User: The target is a DUF2203 domain-containing protein from Calditrichota: MNYRHDKHFTIAEAIQSLYNHHSIIEKMQVLSQQLLSSGYDIRQHRSVPAKQTLPKEFTQLLDVIRKLESAGILVKDIEQGIVDFPHLRENGDEVYLCFKLGEELIQYWHSLDGGFISRQLLDQI

The starting binder is a nanobody: QVQLQESGGGLVQAGGSLRLSCAASGNISSIFFTGWYRQAPGKEREFVAAITRRGIIFYADSVKGRFTISRDNAKNTVYLQMNSLKPEDTAVYYCASGLPSYWGQGTQVTVSS

Where do they meet?

Expert: The site combines a helical stretch of the target, including Ile11, Ile15, Leu18, Tyr19 and His22, with loops around Glu104, Leu105 and Leu122. All three of the binder's CDR loops reach it, while its framework residues Tyr37, Arg45 and Trp103 gather around target Tyr19. Numbering is sequential along each chain, not by an antibody scheme. All structures and binding effects here are predictions, not experimental findings.

User: The first trial changes binder phenylalanine 33 to lysine, threonine 52 to methionine and leucine 99 to phenylalanine. Phe33 rests on target Glu104 and Leu105, Thr52 grazes Leu105, and Leu99 meets the target's Leu18, His22, Phe99 and Leu105. What's this likely to do to binding?

Expert: Likely diminish it greatly, so the starting sequence remains the working design. No reliable bound arrangement emerges. Added charge and bulk around hydrophobic Leu105 may be responsible, but the three effects can't be separated.

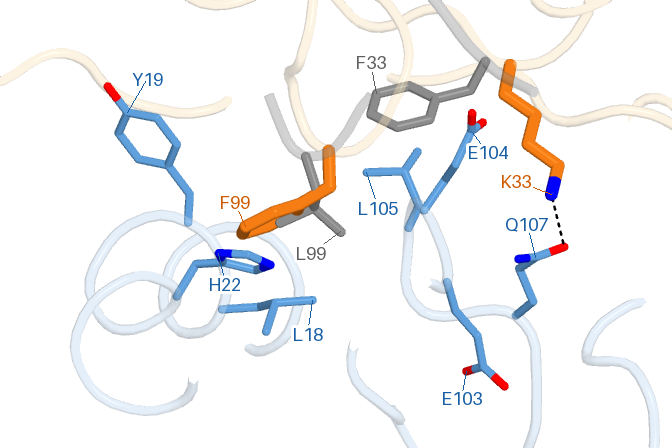
Leucine 99 to phenylalanine and phenylalanine 33 to lysine, with old side chains gray, new ones orange, and target residues including Leu18, His22 and Leu105 blue. Only one of the repeated predictions is pictured each time, with dashes for its possible hydrogen bonds; a bond that most other predictions lack is treated as absent in the text.

User: Binder Ile56 just brushes target Asp123. Does isoleucine 56 to serine tend to improve or spoil binding?

Expert: It seems to do neither in the predictions, and isn't kept. Ser56 hydrogen-bonds to Asp123, while binder Phe58 loses contact with target Leu105. The new bond may do little more than replace bonds to water.

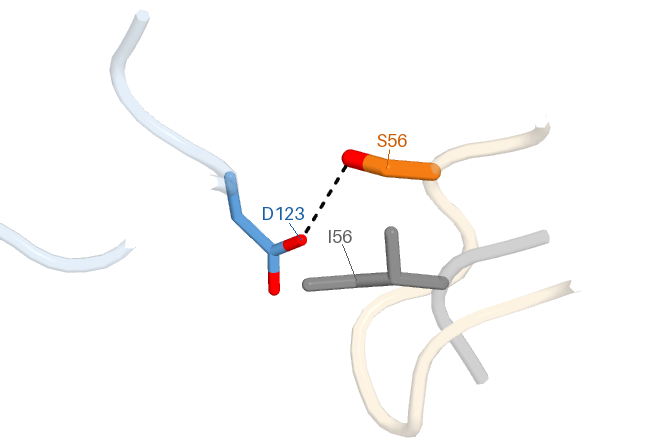
Isoleucine 56 to serine, beside target Asp123.

User: How would you characterise the impact of phenylalanine 33 to tyrosine, where the binder's ring lies against target Glu104 and Leu105?

Expert: The bound state is predicted to be stabilised, and Tyr33 enters the working design. It keeps both contacts, adds target Ile15 and Ile106, and makes a backbone hydrogen bond to Glu104 and another bond to the backbone of Ile106. Tyrosine probably helps by adding a polar group without giving up the ring's packing.

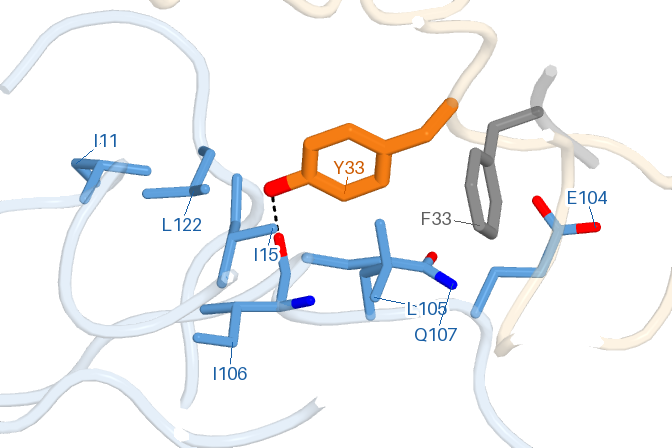
Phenylalanine 33 to tyrosine, with target Ile15, Glu104, Leu105 and Ile106.

User: Binder Phe58 now touches target Ile11, and Pro100 touches target Tyr19. With phenylalanine 58 to tyrosine and proline 100 to phenylalanine, does the variant bind more tightly than the working design?

Expert: Yes, far more tightly by prediction, and both substitutions carry forward. Tyr58 contacts target Ile11, Ile15, Leu105 and Leu122 and hydrogen-bonds to the backbone of Ile106. Phe100 spreads across target Leu18, Tyr19 and His22, plausibly covering helical surface that proline is too small to reach. This trial alone can't divide the credit.

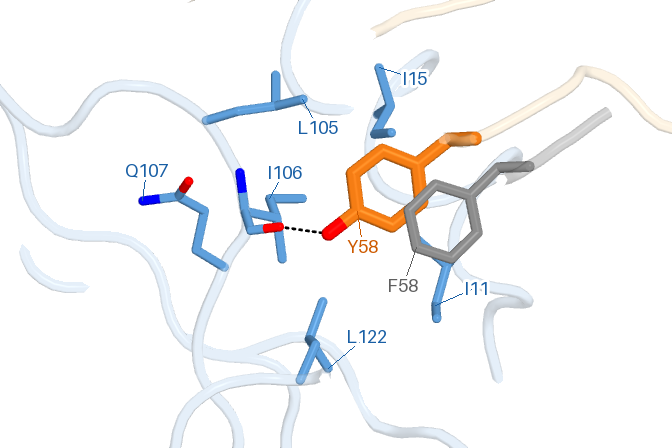
Phenylalanine 58 to tyrosine, among target Ile11, Ile15, Leu105, Ile106 and Leu122.

User: Alongside those two rings, binder Leu99 sits against the target's His22, Phe99 and Leu105. What are tyrosine 58 to glycine, leucine 99 to phenylalanine and phenylalanine 100 to aspartate likely to do to binding?

Expert: They're predicted to diminish it sharply, and are dropped. The binder can't be placed with confidence, so its contacts are unknown. Removing two rings and putting a charge by a largely hydrophobic patch could each contribute.

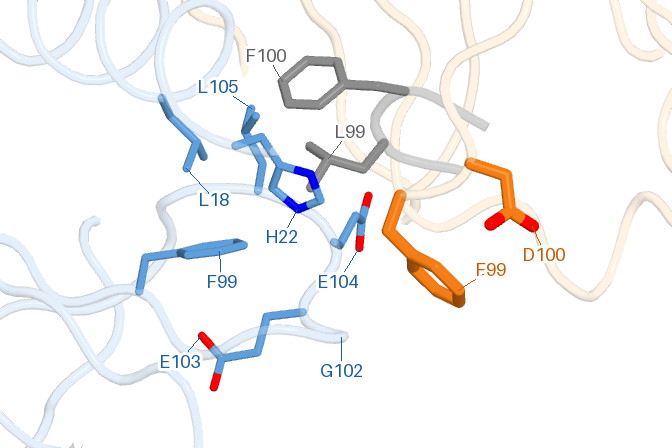
Leucine 99 to phenylalanine and phenylalanine 100 to aspartate, overlaid on the earlier design's pose near target Leu18, His22, Phe99 and Leu105.

User: Binder Tyr58 bridges the target's helix and loops, and Phe100 covers Leu18, Tyr19 and His22. Do tyrosine 58 to leucine and phenylalanine 100 to histidine tend to improve or spoil binding?

Expert: They spoil predicted binding badly, so the working design stands. The binder shifts: Leu58 retains only target Ile11, while His100 moves to target Gly102 and Glu104, hydrogen-bonding to the latter. These polar contacts apparently can't replace the lost packing.

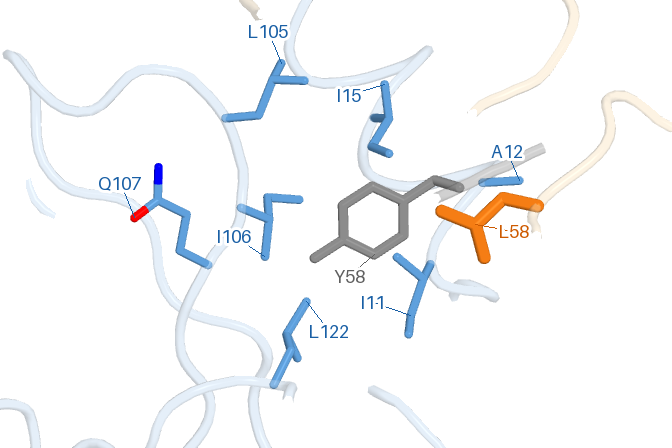
Tyrosine 58 to leucine, with target Ile11, Ile15, Leu105 and Leu122.

User: Binder Ile28 has no lasting target contact, while Phe100 lies on the helix. How do isoleucine 28 to threonine and phenylalanine 100 to alanine affect the bound state?

Expert: The modelled bound state is strongly destabilised, and neither is kept. Thr28 also stays clear of the target, and Ala100 only grazes target Tyr19. Losing the ring is the likelier cause, since a methyl group covers so little surface.

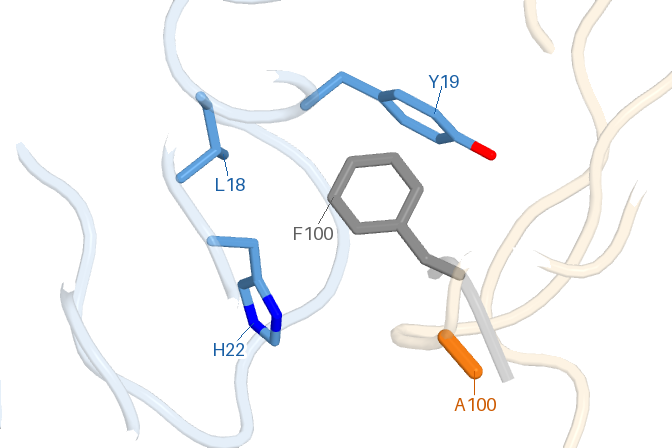
Phenylalanine 100 to alanine, facing target Leu18, Tyr19 and His22.

User: Binder Phe32 skims target Glu104, and Ile56 and Ile57 have no consistent partners. Do phenylalanine 32 to lysine, isoleucine 56 to methionine and isoleucine 57 to leucine make it bind more tightly?

Expert: No, it's predicted to bind about as tightly, leaving the working design unchanged. Lys32 meets Glu104, Met56 reaches target Leu122, and Leu57 brushes target Gln124. These gains may be offset as binder Tyr33 stops packing against Glu104 and Thr52 leaves target Gln107.

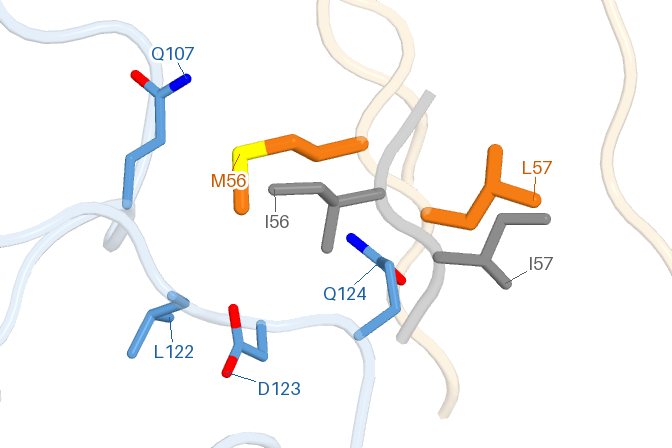
Isoleucine 56 to methionine and isoleucine 57 to leucine, near target Leu122, Asp123 and Gln124.

User: What's phenylalanine 32 to lysine likely to do alone, at that light contact with target Glu104?

Expert: Likely nothing much, according to the predictions, so Phe32 stays. Lys32 lies against Glu104, but no salt bridge appears, and binder Tyr58 loses its hydrogen bond. Opposite charges can be neighbours without much net benefit.

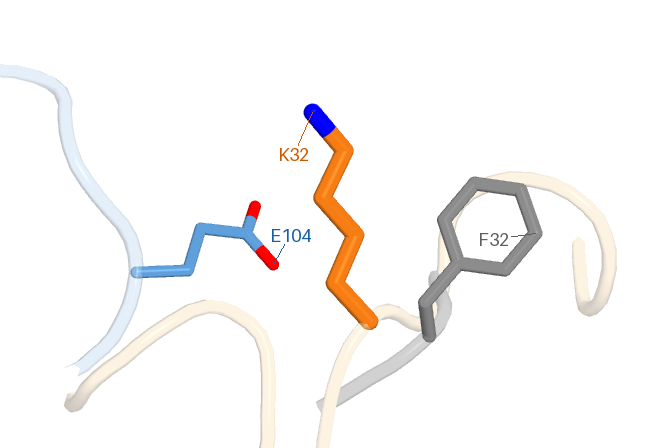
Phenylalanine 32 to lysine, beside target Glu104.

User: Binder Thr52 touches target Gln107, while Ser30 and Ile56 make no stable contact. Do serine 30 to glycine, threonine 52 to valine and isoleucine 56 to methionine tend to improve or spoil binding?

Expert: They tend to improve computed binding, and all three join the working design. Val52 nestles against target Glu104, Leu105 and Gln107, Met56 lies on target Leu122 and Asp123, and Gly30 stays off the interface. Valine swaps threonine's hydroxyl for a methyl, which may suit Leu105 better, though no substitution is isolated here.

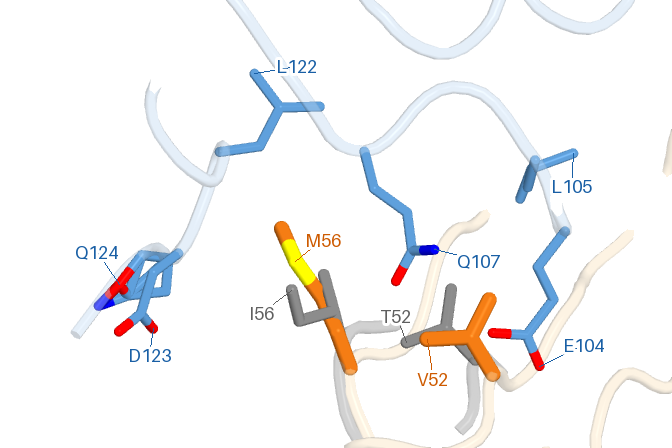
Threonine 52 to valine and isoleucine 56 to methionine, with target Glu104, Leu105, Gln107, Leu122 and Asp123.

User: Binder Tyr33 now contacts target Glu104 and Leu105, with a backbone hydrogen bond to Glu104. How would you characterise the impact of tyrosine 33 to asparagine?

Expert: The predicted bound state is essentially unaltered, and Tyr33 is retained. Asn33 loses Leu105 but still touches Glu104 and hydrogen-bonds to its backbone. In this setting, a polar link to the loop may make up for the ring.

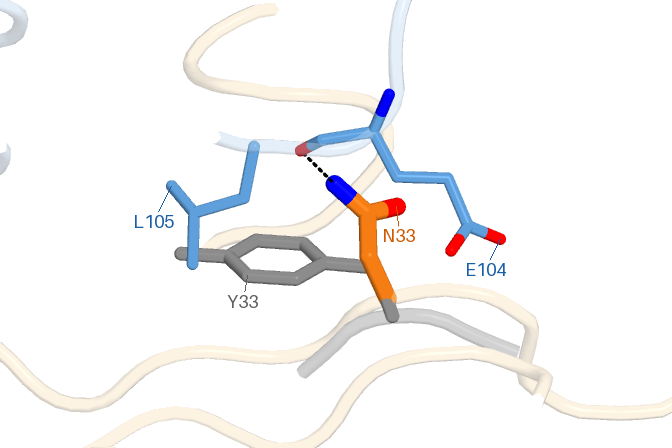
Tyrosine 33 to asparagine, against target Glu104 and Leu105.

User: Binder Val52 and Met56 rest on the target's loops, and Phe100 on its helix. If valine 52 goes back to threonine, methionine 56 to isoleucine and phenylalanine 100 to proline, does the variant bind more tightly?

Expert: No, it's expected to bind far less tightly, and is set aside. Thr52 and Ile56 lose steady contact, and Pro100 reaches only target Tyr19. Reduced packing on both parts of the site probably explains the drop.

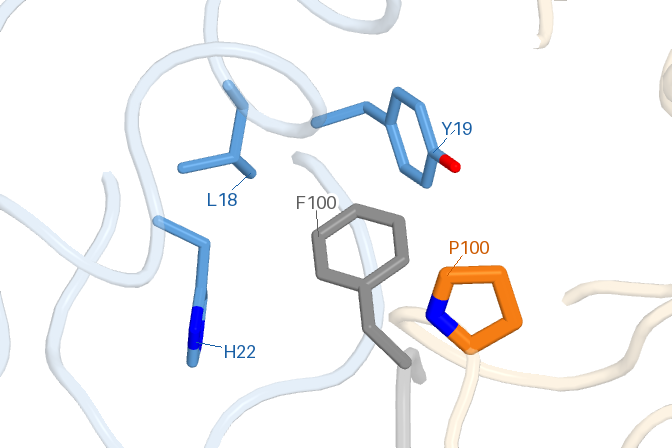
Phenylalanine 100 to proline, by target Leu18, Tyr19 and His22.

User: What's phenylalanine 100 to serine likely to do by itself, where the ring meets target Leu18, Tyr19 and His22?

Expert: It's predicted to diminish binding greatly, so Phe100 stays. Ser100 only skims target His22 and Glu26, and a new salt bridge from binder Arg53 to target Glu104 doesn't compensate. This single substitution isolates position 100, suggesting that it needs a large nonpolar surface.

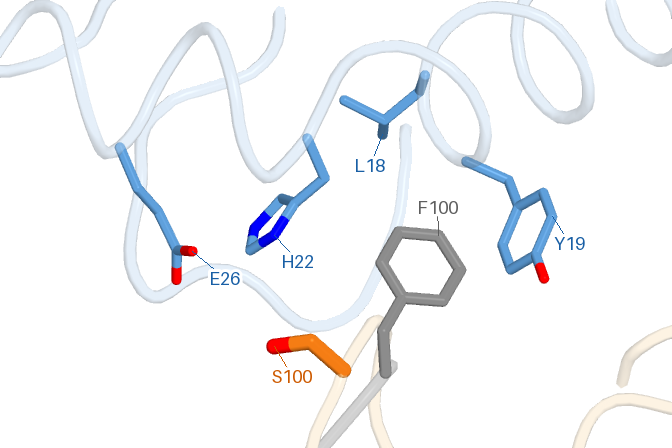
Phenylalanine 100 to serine, with target Leu18, Tyr19, His22 and Glu26.

User: Binder Arg54 leans on target Leu121, and Phe100 on that same helical patch. Could you tell me whether arginine 54 to isoleucine with phenylalanine 100 to asparagine tends to improve or spoil binding?

Expert: The pair spoils modelled binding severely and isn't adopted. Ile54 hardly reaches Leu121, and Asn100 makes only glancing contact with target Tyr19. Given the serine result, the missing ring could suffice, leaving the effect of Ile54 uncertain.

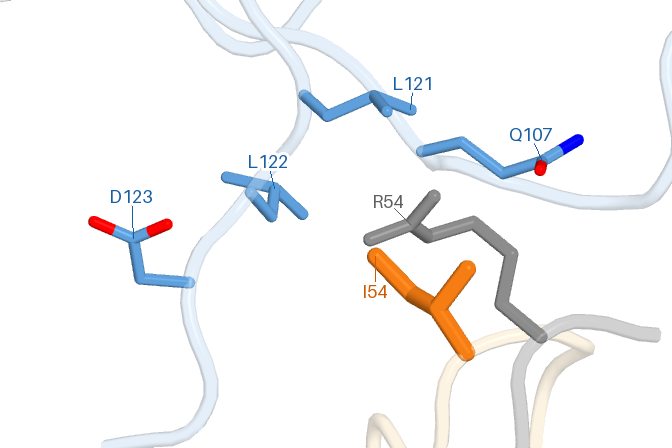
Arginine 54 to isoleucine, near target Leu121, Leu122 and Asp123.

User: Binder Val52 sits among target Glu104, Leu105 and Gln107. What is the impact of valine 52 to glutamate on the bound state?

Expert: It's predicted to be greatly destabilised, so Val52 remains. Glu52 finds no steady partner. A carboxylate is costly to pull from water beside hydrophobic Leu105, and Glu104 may also repel it.

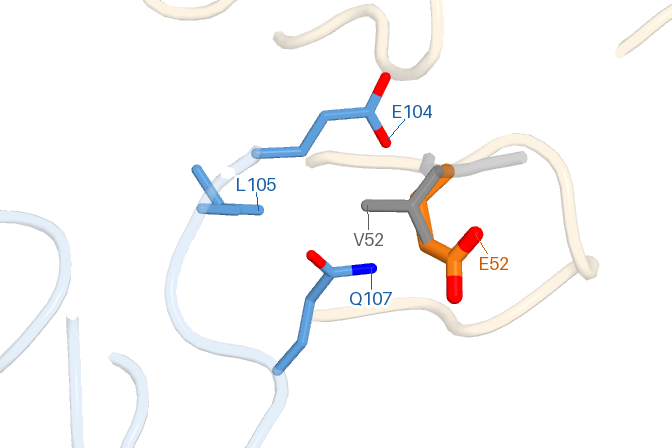
Valine 52 to glutamate, facing target Glu104, Leu105 and Gln107.

User: Next to Val52 on that target loop, binder Arg53 makes a backbone hydrogen bond to Glu104. With valine 52 to lysine and arginine 53 to lysine, does the variant bind more tightly than the working design?

Expert: No, far less tightly in the predictions, and neither carries forward. Lys52 hydrogen-bonds to target Gln107 but loses valine's packing, while Lys53 has no lasting contact. Either loss could matter.

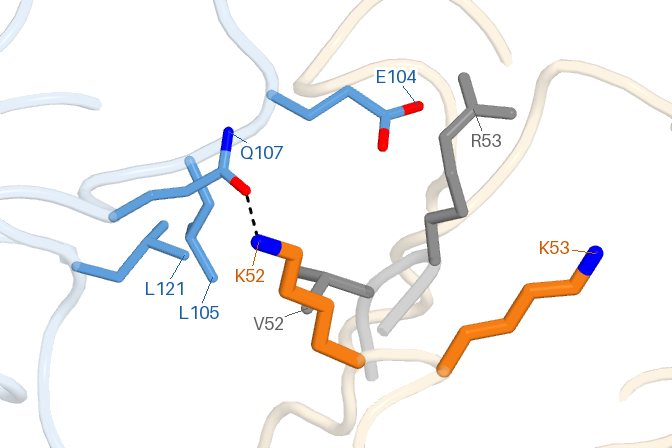
Valine 52 to lysine and arginine 53 to lysine, with target Glu104, Leu105, Gln107 and Leu121.

User: What's valine 52 to lysine likely to do alone, at its contact with target Glu104, Leu105 and Gln107?

Expert: Predicted binding again diminishes steeply, so the working design holds. Lys52 merely brushes Gln107, and binder Arg53 loses its bond to Glu104 anyway. Since both charges fare poorly, this spot probably prefers a compact, uncharged side chain.

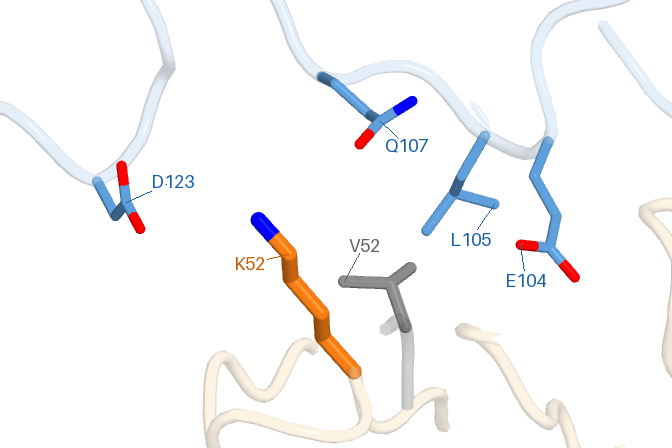
Valine 52 to lysine, near target Glu104, Leu105, Gln107 and Asp123.

User: Which design comes out best overall?

Expert: The one carrying Gly30, Tyr33, Val52, Met56, Tyr58 and Phe100. Its interface is confidently modelled, and it's predicted to bind far better than the start: QVQLQESGGGLVQAGGSLRLSCAASGNISGIFYTGWYRQAPGKEREFVAAIVRRGMIYYADSVKGRFTISRDNAKNTVYLQMNSLKPEDTAVYYCASGLFSYWGQGTQVTVSS

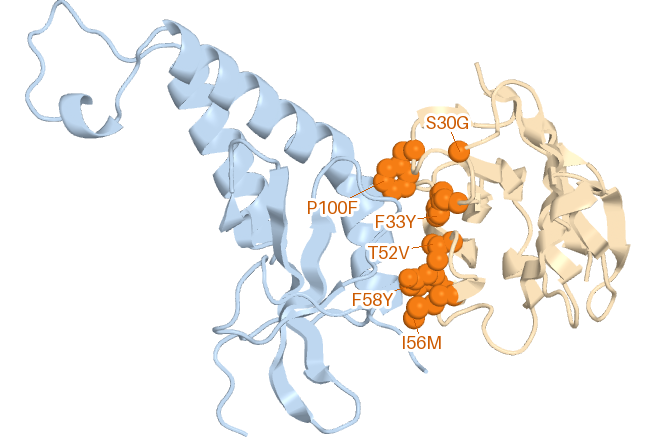
The whole final complex, with the target pale blue, the binder pale orange and side chains that differ from the start as orange spheres.

User: What does this target want from a binder?

Expert: The predictions favor broad packing across both its helix and its loops. The clearest preferences are a large hydrophobic ring at binder position 100, over target Leu18, Tyr19 and His22, and a compact side chain such as valine at 52, beside target Leu105. Tyrosine at 58 appears to suit target Ile11, Ile15 and Leu105 while bonding to the backbone of Ile106, though it is never tested alone. Position 33 favors a neutral hydrogen-bonding residue near target Glu104.

Binder Met56 and Leu99 extend the hydrophobic contact, and the framework holds target Ile15, Gln16 and Tyr19. Lysine at 32 or serine at 56 brings no clear predicted gain. Above all, the predictions argue against charge of either sign at 52, and against small or polar residues at 100.